# Antibody side chains against a Clostridium cold-shock protein

The starting design was an antibody Fv modelled against a cold-shock protein from Clostridium. All the complexes described here are computer models, and the binding outcomes are predictions drawn from them, not measurements.

Target: MEKRTGTVKKIVSERGFGFIKDQENDYFFHFSNMVDPDKFKQLEIGDKVEFDISQDKSNREVAINIKGADI

Starting design: VH: QVQLQQSGPELVKPGASVKISCKASGYIPKGLYMNWVKQRPGQGLEWIGRIAPVVNIINYSEKFKGKATLTADKSSSTAYMHLSSLTSVDSAVYFCARTLVHLGYLGPMDYWGQGTSVTVSS VL: DILLTQSPAILSVSPGERVSLSCRASQSISDDLHWYQQRTNGSPRPLIKYATTLLSGIPSRFSGSGSGTDFTLNINSVESEDIADYFCQQSFSASSTFGAGTKLELK

Folding the sequences together gives this model.
Amino acid sequence: MEKRTGTVKKIVSERGFGFIKDQENDYFFHFSNMVDPDKFKQLEIGDKVEFDISQDKSNREVAINIKGADI
Amino acid sequence: QVQLQQSGPELVKPGASVKISCKASGYIPKGLYMNWVKQRPGQGLEWIGRIAPVVNIINYSEKFKGKATLTADKSSSTAYMHLSSLTSVDSAVYFCARTLVHLGYLGPMDYWGQGTSVTVSS
Amino acid sequence: DILLTQSPAILSVSPGERVSLSCRASQSISDDLHWYQQRTNGSPRPLIKYATTLLSGIPSRFSGSGSGTDFTLNINSVESEDIADYFCQQSFSASSTFGAGTKLELK
Repeated sequence: MEKRTGTVKKIVSERGFGFIKDQENDYFFHFSNMVDPDKFKQLEIGDKVEFDISQDKSNREVAINIKGADI
Repeated sequence: QVQLQQSGPELVKPGASVKISCKASGYIPKGLYMNWVKQRPGQGLEWIGRIAPVVNIINYSEKFKGKATLTADKSSSTAYMHLSSLTSVDSAVYFCARTLVHLGYLGPMDYWGQGTSVTVSS
Repeated sequence: DILLTQSPAILSVSPGERVSLSCRASQSISDDLHWYQQRTNGSPRPLIKYATTLLSGIPSRFSGSGSGTDFTLNINSVESEDIADYFCQQSFSASSTFGAGTKLELK
């Protein structure tokens, strides 16, 4: 399965979510959709990540399966 | 067969503190939040707060800030609520209840503990 | 905090009646509203999630409708086992709240 890549644009640590951008779009993510949620508090703006796209209940595209891009 | 098992009843004096436990068994997904809910006899439900043990994110109802402290032990799948400086208005049944997150949306409290009765007597 | 106002506070019914329980939010909460049943001496159990979605194992006589600020729980033919307290709960904000509940009782 081919992964997308992007960078962390924003983190809302007290709410457990953030945004990842690629060349085209910004994608919402929640910590529960990280491959390793324990790493959520280690994320910083600008970190490179791999992710997949899914659709939420409102048909908006969101990021899932988020992990560091150098792996 | 998700189960939430709470610690037993507490009878305490005014001014004391209690620590209630809630042990989760069965499938424990990554997006779990554990909520705590108060119910006085014959009254409705009051949300106290919730904790996401994996990331240690905690939200409190403003009413319960300073009264309740939520903690969790990931290794034992157990959540705790500490209630301080107890008075008669703290006498209630306290529930833990699980909420899952799906694509950023918090679901209902899908599984509930059996409740822990706390009685503050003079 | 987001206030949830449930009405009526008490609803007396006979078996077989159709009932509607109201929950109104003090601001729009989209569909982030859930309904619970609590029988005497029992723990609450969820009935409806996200305003309209019936949970697995809940009888089809239960249904939910609404979005934004006005929400309704319907029971299209009340059975004796439906005698309980019913609560709405919002998950829209970081600080969740419950409504005060509606007590469903037999006439």

Numbering runs sequentially along each chain. Heavy-chain Y33, A52, V55 and I57 gathered around target F31, while heavy-chain K30, V54 and K74 met target P37 and D38. In CDR-H3, V101 lay against target H30, and L103 and Y105 against target D56. Light-chain D31 and Y50 met target K57, and light-chain A94 touched target R15.

Each mutant was compared with the parent sequence, meaning the best design up to that point.

## CDR-H3 and CDR-H1

The first mutant combined heavy-chain H102Y and L106Y, at positions with no steady target contact. Predicted binding was about the same, and the parent was kept. Y102 made no steady contact either, and Y106 only grazed target R15 and H30, so the rings apparently found little to hold.

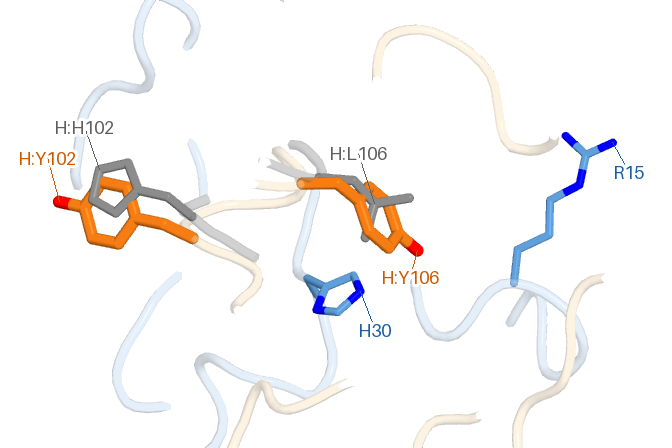
Heavy-chain L106Y and H102Y with target R15 and H30, showing old side chains in gray, new ones in orange and target residues in blue. Only one of the repeated predictions is pictured each time, with dashes for its possible hydrogen bonds; only those that persist from model to model count as bonds in the text.

Heavy-chain H102D put an acid in place of the same noncontacting histidine. Predicted binding was much stronger, and this became the parent sequence. D102 had no steady contact, although heavy-chain K30 gained a salt bridge to target D38. An effect on loop shape or overall charge is possible, but the contacts leave the size of the gain unexplained.

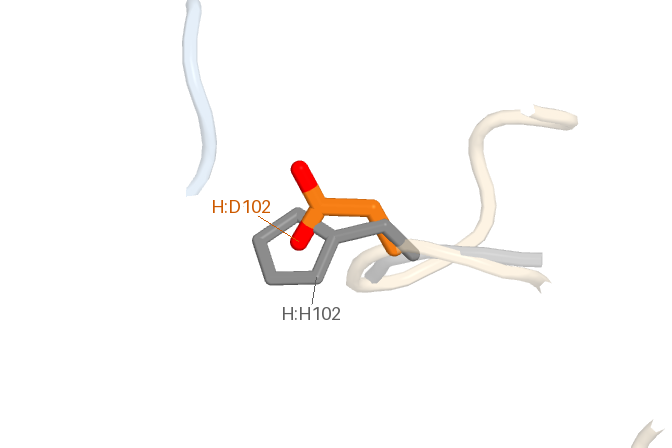
Heavy-chain H102D, with no target residue near enough to be drawn.

Heavy-chain K30Y and V101T came together. The lysine had formed salt bridges with target D36 and D38 and rested on P37, while the valine had packed against target H30. The mutant came out far behind in the prediction. Y30 and T101 kept the packing, and heavy-chain Y33 gained contact with target H30, including a hydrogen bond, but the salt bridges were gone. Losing a positive charge beside an acidic patch is a plausible cause, though V101T may have contributed.

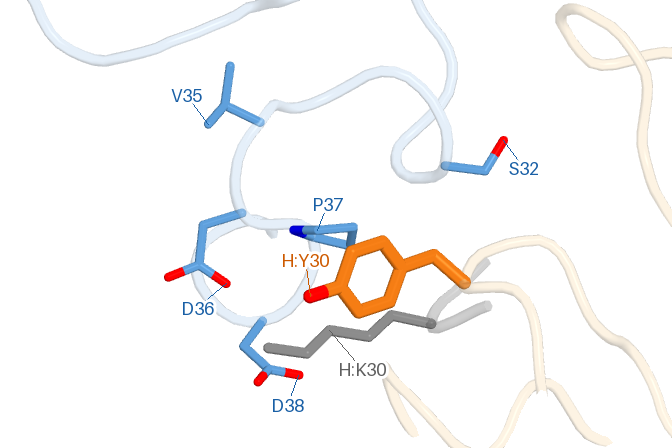
Heavy-chain K30Y with target S32, V35, D36, P37 and D38.

Heavy-chain V101E changed only the valine against target H30. It was predicted to impair binding severely. E101 hydrogen-bonded to target H30 and S32, but heavy-chain K30 traded its bridge to target D38 for backbone hydrogen bonds, and heavy-chain Y33 and V54 lost packing on target F31 and D38, respectively. The longer, charged side chain probably disturbed a close fit, at a cost that new hydrogen bonds could not repay.

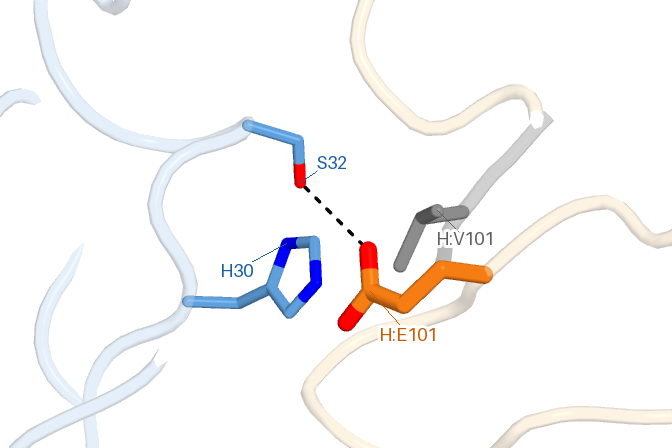
Heavy-chain V101E with target H30 and S32.

## Around target F31 and H30

The next mutant paired heavy-chain I57K and G104Y. The isoleucine had packed against target E14, R15 and F31, and the glycine had brushed target F28, H30 and N33. By the model, it was far less likely to bind. No reliable pose emerged, so new contacts could not be read. A charge near target R15 or a ring in the glycine's small space could each have been responsible.

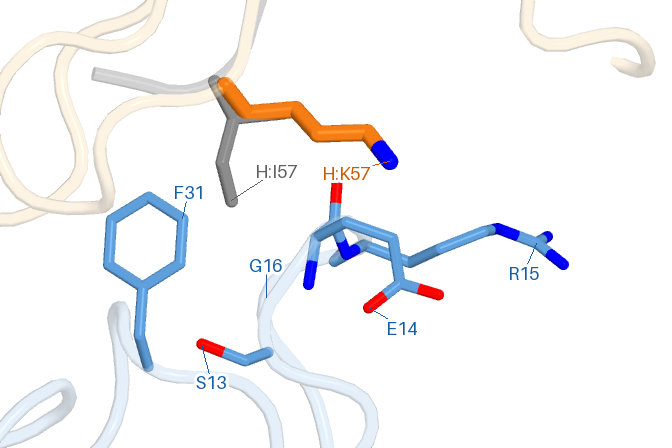
Heavy-chain I57K, laid onto the parent's pose, with target E14, R15 and F31.

Heavy-chain V54L and V101Y enlarged two valines, the first lying on target P37 and D38 and the second on target H30. Predicted binding was much weaker. Y101 added packing on target F28, but L54 scarcely reached target D38. Heavy-chain K30 also lost its bridge to that aspartate, L103 left target V62, and Y105 lost its hydrogen bond to target D56. Extra bulk at either site may have shifted the whole interface.

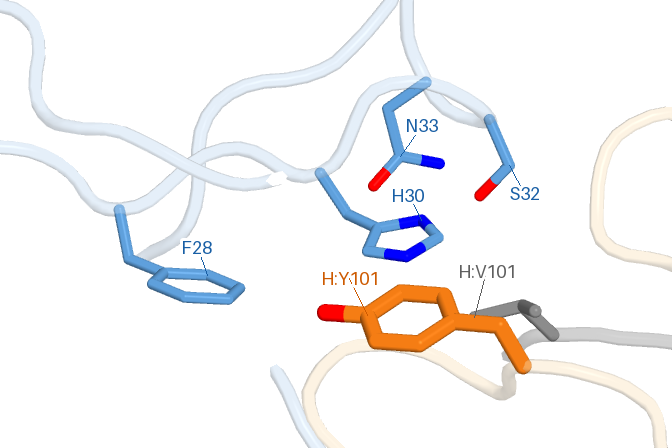
Heavy-chain V101Y with target F28, H30, S32 and N33.

Heavy-chain V55W replaced a valine that packed against target F31 and F40 and made a backbone hydrogen bond to target K41. This mutant was predicted to bind far worse and could not be placed with confidence. Aromatic neighbors might seem to invite tryptophan, but the space was probably too small for it.

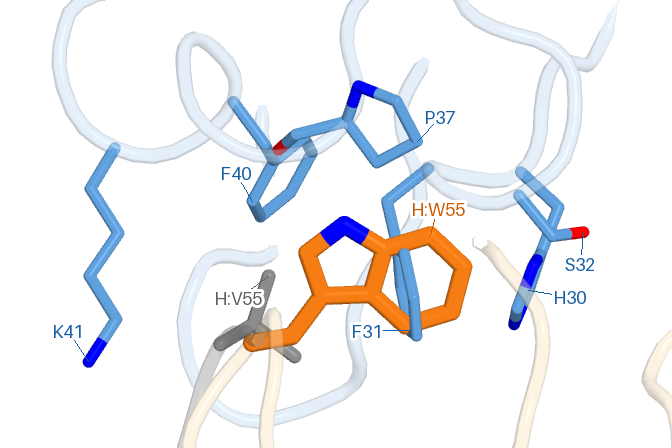
Heavy-chain V55W, laid onto the parent's pose, with target F31, P37, F40 and K41.

Heavy-chain G31K added a long, charged side chain where glycine had lightly touched target F31 and S32. It came out behind in the prediction. The lysine only skimmed target S32 and found no acidic partner, while heavy-chain Y33 gained a hydrogen bond to target H30. Glycine's small size or backbone freedom may have mattered, but the contacts do not settle this.

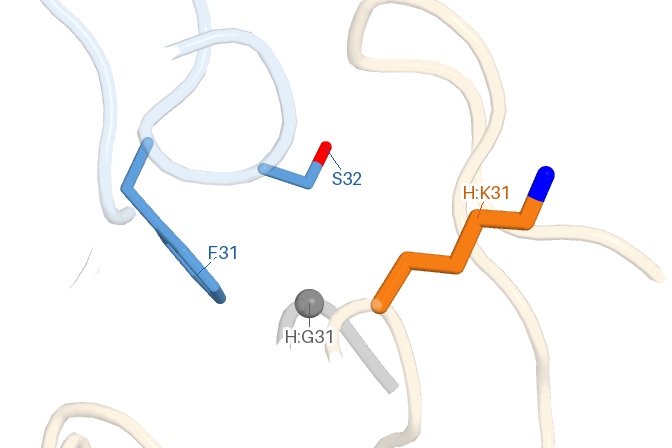
Heavy-chain G31K with target F31 and S32.

Heavy-chain V55Y and G104W introduced rings at the valine against target F31 and F40 and the glycine near target F28, H30 and N33. Predicted binding was far weaker, and the model found no dependable pose. Crowding would fit the earlier mutants at both positions, although this pair could not separate the two effects.

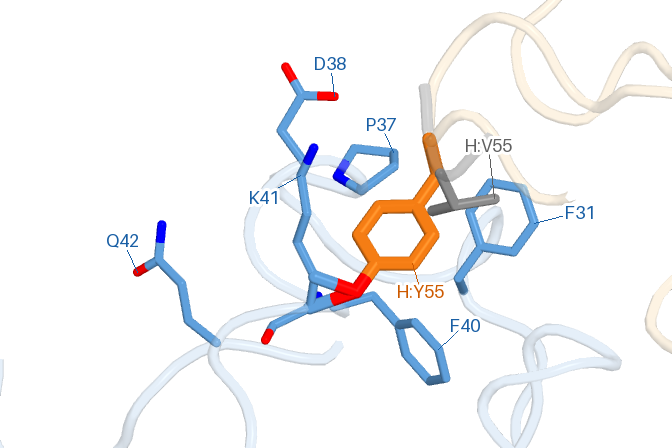
Heavy-chain V55Y with target F31, P37, D38, F40 and K41.

## The CDR-H3 tip at target D56

Heavy-chain L103H and Y105E were tested together. The leucine had packed on target D56 and V62, while the tyrosine had lain along target D56 and K57 and hydrogen-bonded to D56 and S58. The pair was predicted to impair binding greatly. H103 kept the packing and added a hydrogen bond to target S54. E105 formed a salt bridge with target K57, but lost the tyrosine's hydrogen bonds and sat close to the like-charged target D56, a likely source of repulsion.

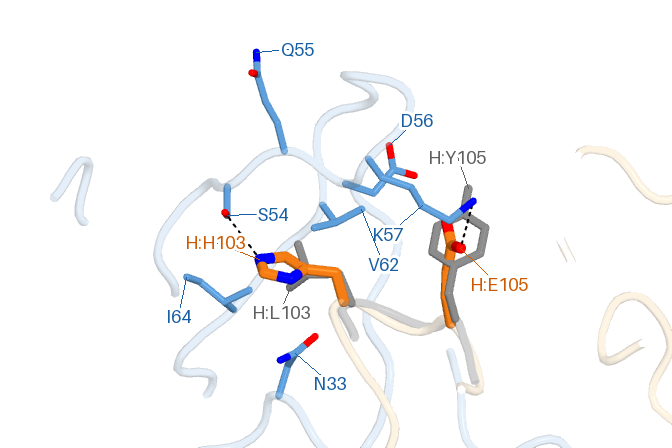
Heavy-chain L103H and Y105E with target S54, D56, K57 and V62.

Heavy-chain I57Y and L103Q replaced the isoleucine against target E14, R15 and F31 and the leucine against target D56 and V62. The mutant was much less likely to bind, by the model, and its pose was too uncertain to interpret. Both sites may prefer aliphatic side chains, but neither substitution was tested alone.

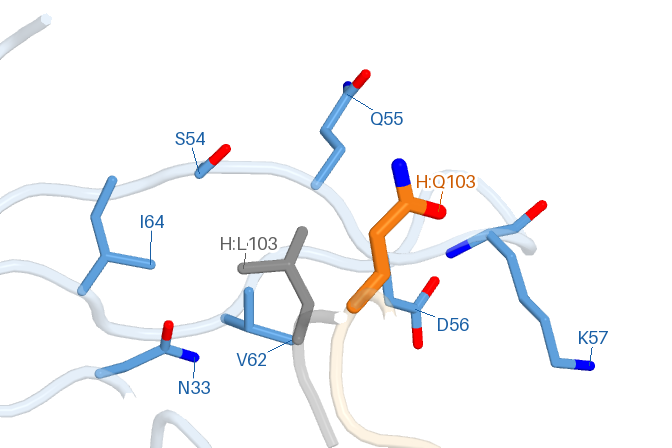
Heavy-chain L103Q with target N33, S54, D56, V62 and I64.

## The rim and the residues beside target F31

Heavy-chain N56L was combined with light-chain D31S. The asparagine had only just reached target K41, and the aspartate had formed a salt bridge with target K57. Predicted binding was essentially unchanged, so the parent stayed. L56 remained a glancing contact, and the new serine had no steady partner. The lost bridge may have been worth little, as is common for pairs exposed to water.

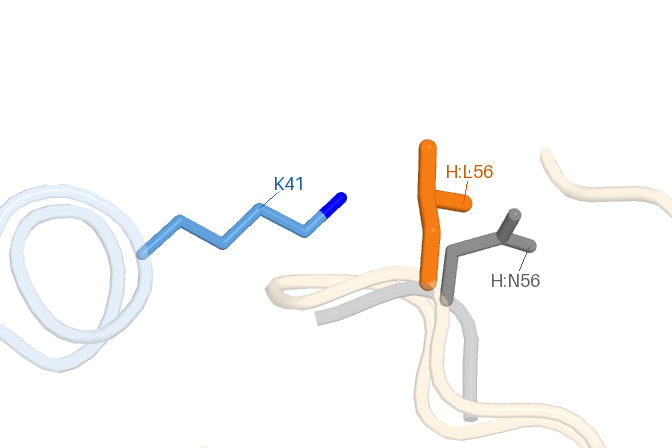
Heavy-chain N56L with target K41.

Heavy-chain I28T and light-chain A94P changed residues that had no steady target contact in the parent. This mutant was predicted to bind better, and both substitutions joined H102D in the new parent sequence. T28 still made no steady contact, and P94 just brushed target R15. Proline may have stiffened CDR-L3, or threonine may have suited an exposed site, but the contacts explain neither the gain nor which substitution supplied it.

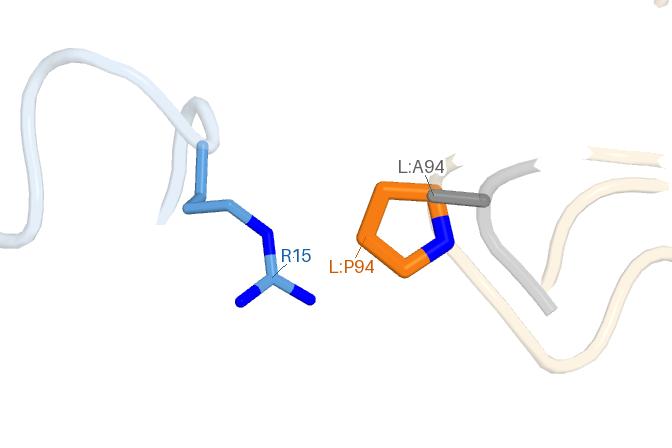
Light-chain A94P with target R15.

Heavy-chain A52S and G104S added small polar groups. The alanine had packed on target F31, and the glycine had sat loosely by target F28, H30 and N33. The mutant came out far behind in the prediction. S52 still met target F31, and S104 packed on target F28 and hydrogen-bonded to target D56, but heavy-chain V55 lost target F40 and I57 lost target E14. Either a hydroxyl against the phenyl ring or the loss of glycine could have unsettled the fit.

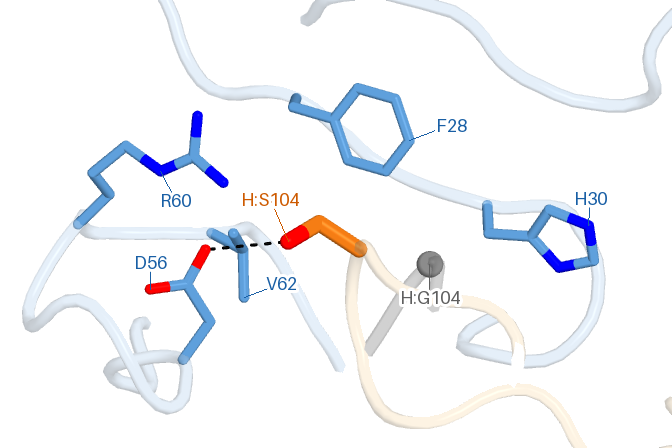
Heavy-chain G104S with target F28, H30, D56, R60 and V62.

Heavy-chain V55L lengthened the valine that packed on target F31 and F40 and bonded through the backbone to K41. Predicted binding was weaker. Leucine packed against all of these but lost the hydrogen bond, and heavy-chain I57 slipped off target E14. Together with the larger losses in the tryptophan and tyrosine mutants, this suggested a site sized for valine.

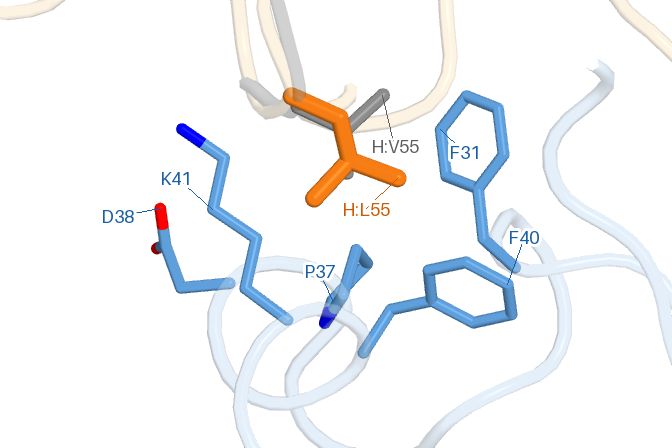
Heavy-chain V55L with target F31, F40 and K41.

## Around target K57

Light-chain Y50R replaced a tyrosine that lay against target K57. It was predicted to bind worse. Arginine preserved the packing but brought its own positive charge close to the lysine's, which probably cost it through repulsion.

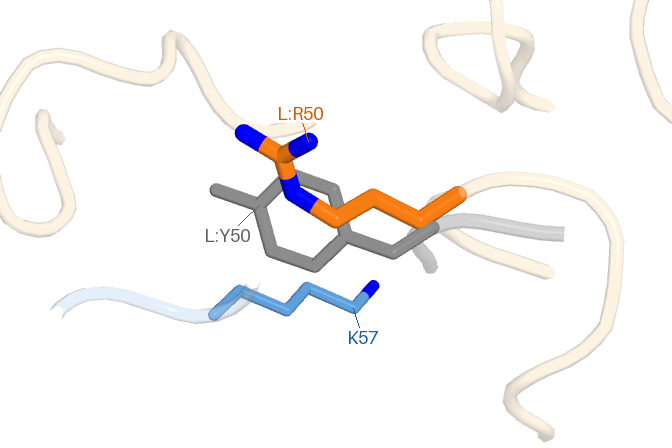
Light-chain Y50R with target K57.

Light-chain Y50Q and P94D changed that same tyrosine and the proline at the edge of target R15. The prediction put this mutant about level with the parent, which was retained. Q50 hydrogen-bonded to target K57, and D94 formed a salt bridge with target R15. These polar contacts may simply have replaced what the old residues offered, or the two effects may have cancelled.

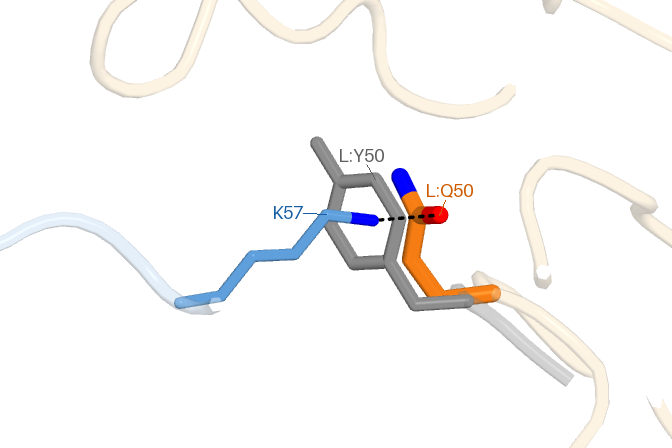
Light-chain Y50Q with target K57.

Heavy-chain Y105E was then tested alone, removing the ring that packed on target D56 and K57 and hydrogen-bonded to D56 and S58. Predicted binding was much weaker. Glutamate again bridged to target K57 while approaching the negative target D56. This substitution was therefore enough for a large loss without L103H, probably because one salt bridge could not offset repulsion and the missing tyrosine contacts.

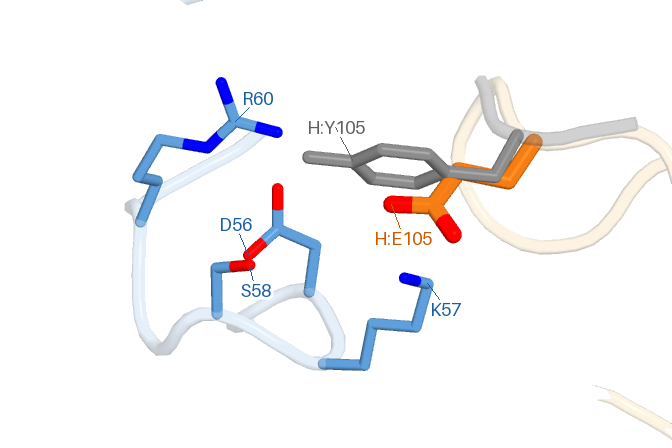
Heavy-chain Y105E with target D56, K57, S58 and R60.

## The whole interface

The best design carried heavy-chain I28T and H102D and light-chain A94P. It was predicted to bind much better than the starting design, with moderate confidence in the modelled interface.

Final design: VH: QVQLQQSGPELVKPGASVKISCKASGYTPKGLYMNWVKQRPGQGLEWIGRIAPVVNIINYSEKFKGKATLTADKSSSTAYMHLSSLTSVDSAVYFCARTLVDLGYLGPMDYWGQGTSVTVSS VL: DILLTQSPAILSVSPGERVSLSCRASQSISDDLHWYQQRTNGSPRPLIKYATTLLSGIPSRFSGSGSGTDFTLNINSVESEDIADYFCQQSFSPSSTFGAGTKLELK

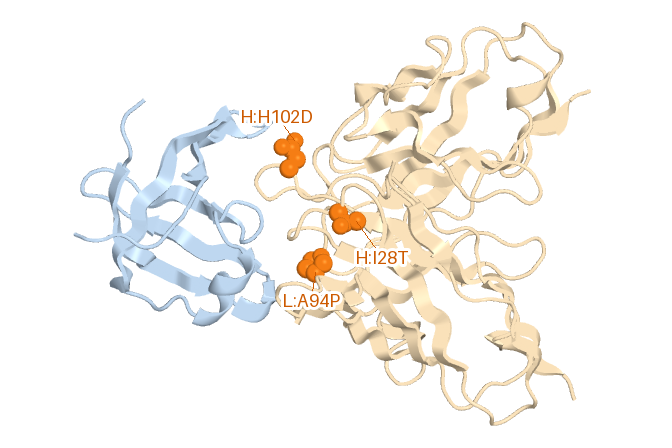
The final complex, with the target in pale blue, the binder in pale orange and side chains that differ from the start as orange spheres.

The predictions favored compact, nonpolar side chains around target F31, F40 and H30. Evidence was clearest for heavy-chain V55 and V101, where single substitutions weakened predicted binding. Keeping heavy-chain A52, V54, I57, L103 and G104 also looked prudent, although these were changed only in pairs. Glycine was preferred to lysine at heavy-chain position 31.

Among polar contacts, the models favored heavy-chain Y105 along target D56, K57 and S58 and, less certainly, heavy-chain K30 beside target D36 and D38. Light-chain position 50 appeared to accept a neutral aromatic or polar partner for target K57. The predicted gains came from positions with little direct contact, above all aspartate at heavy-chain position 102.

The predictions argued against extra bulk in the close-packed center, an acid at heavy-chain position 101 or beside target D56, and a positive charge beside target K57. They also gave no support to adding a hydrogen bond or salt bridge at the expense of existing packing.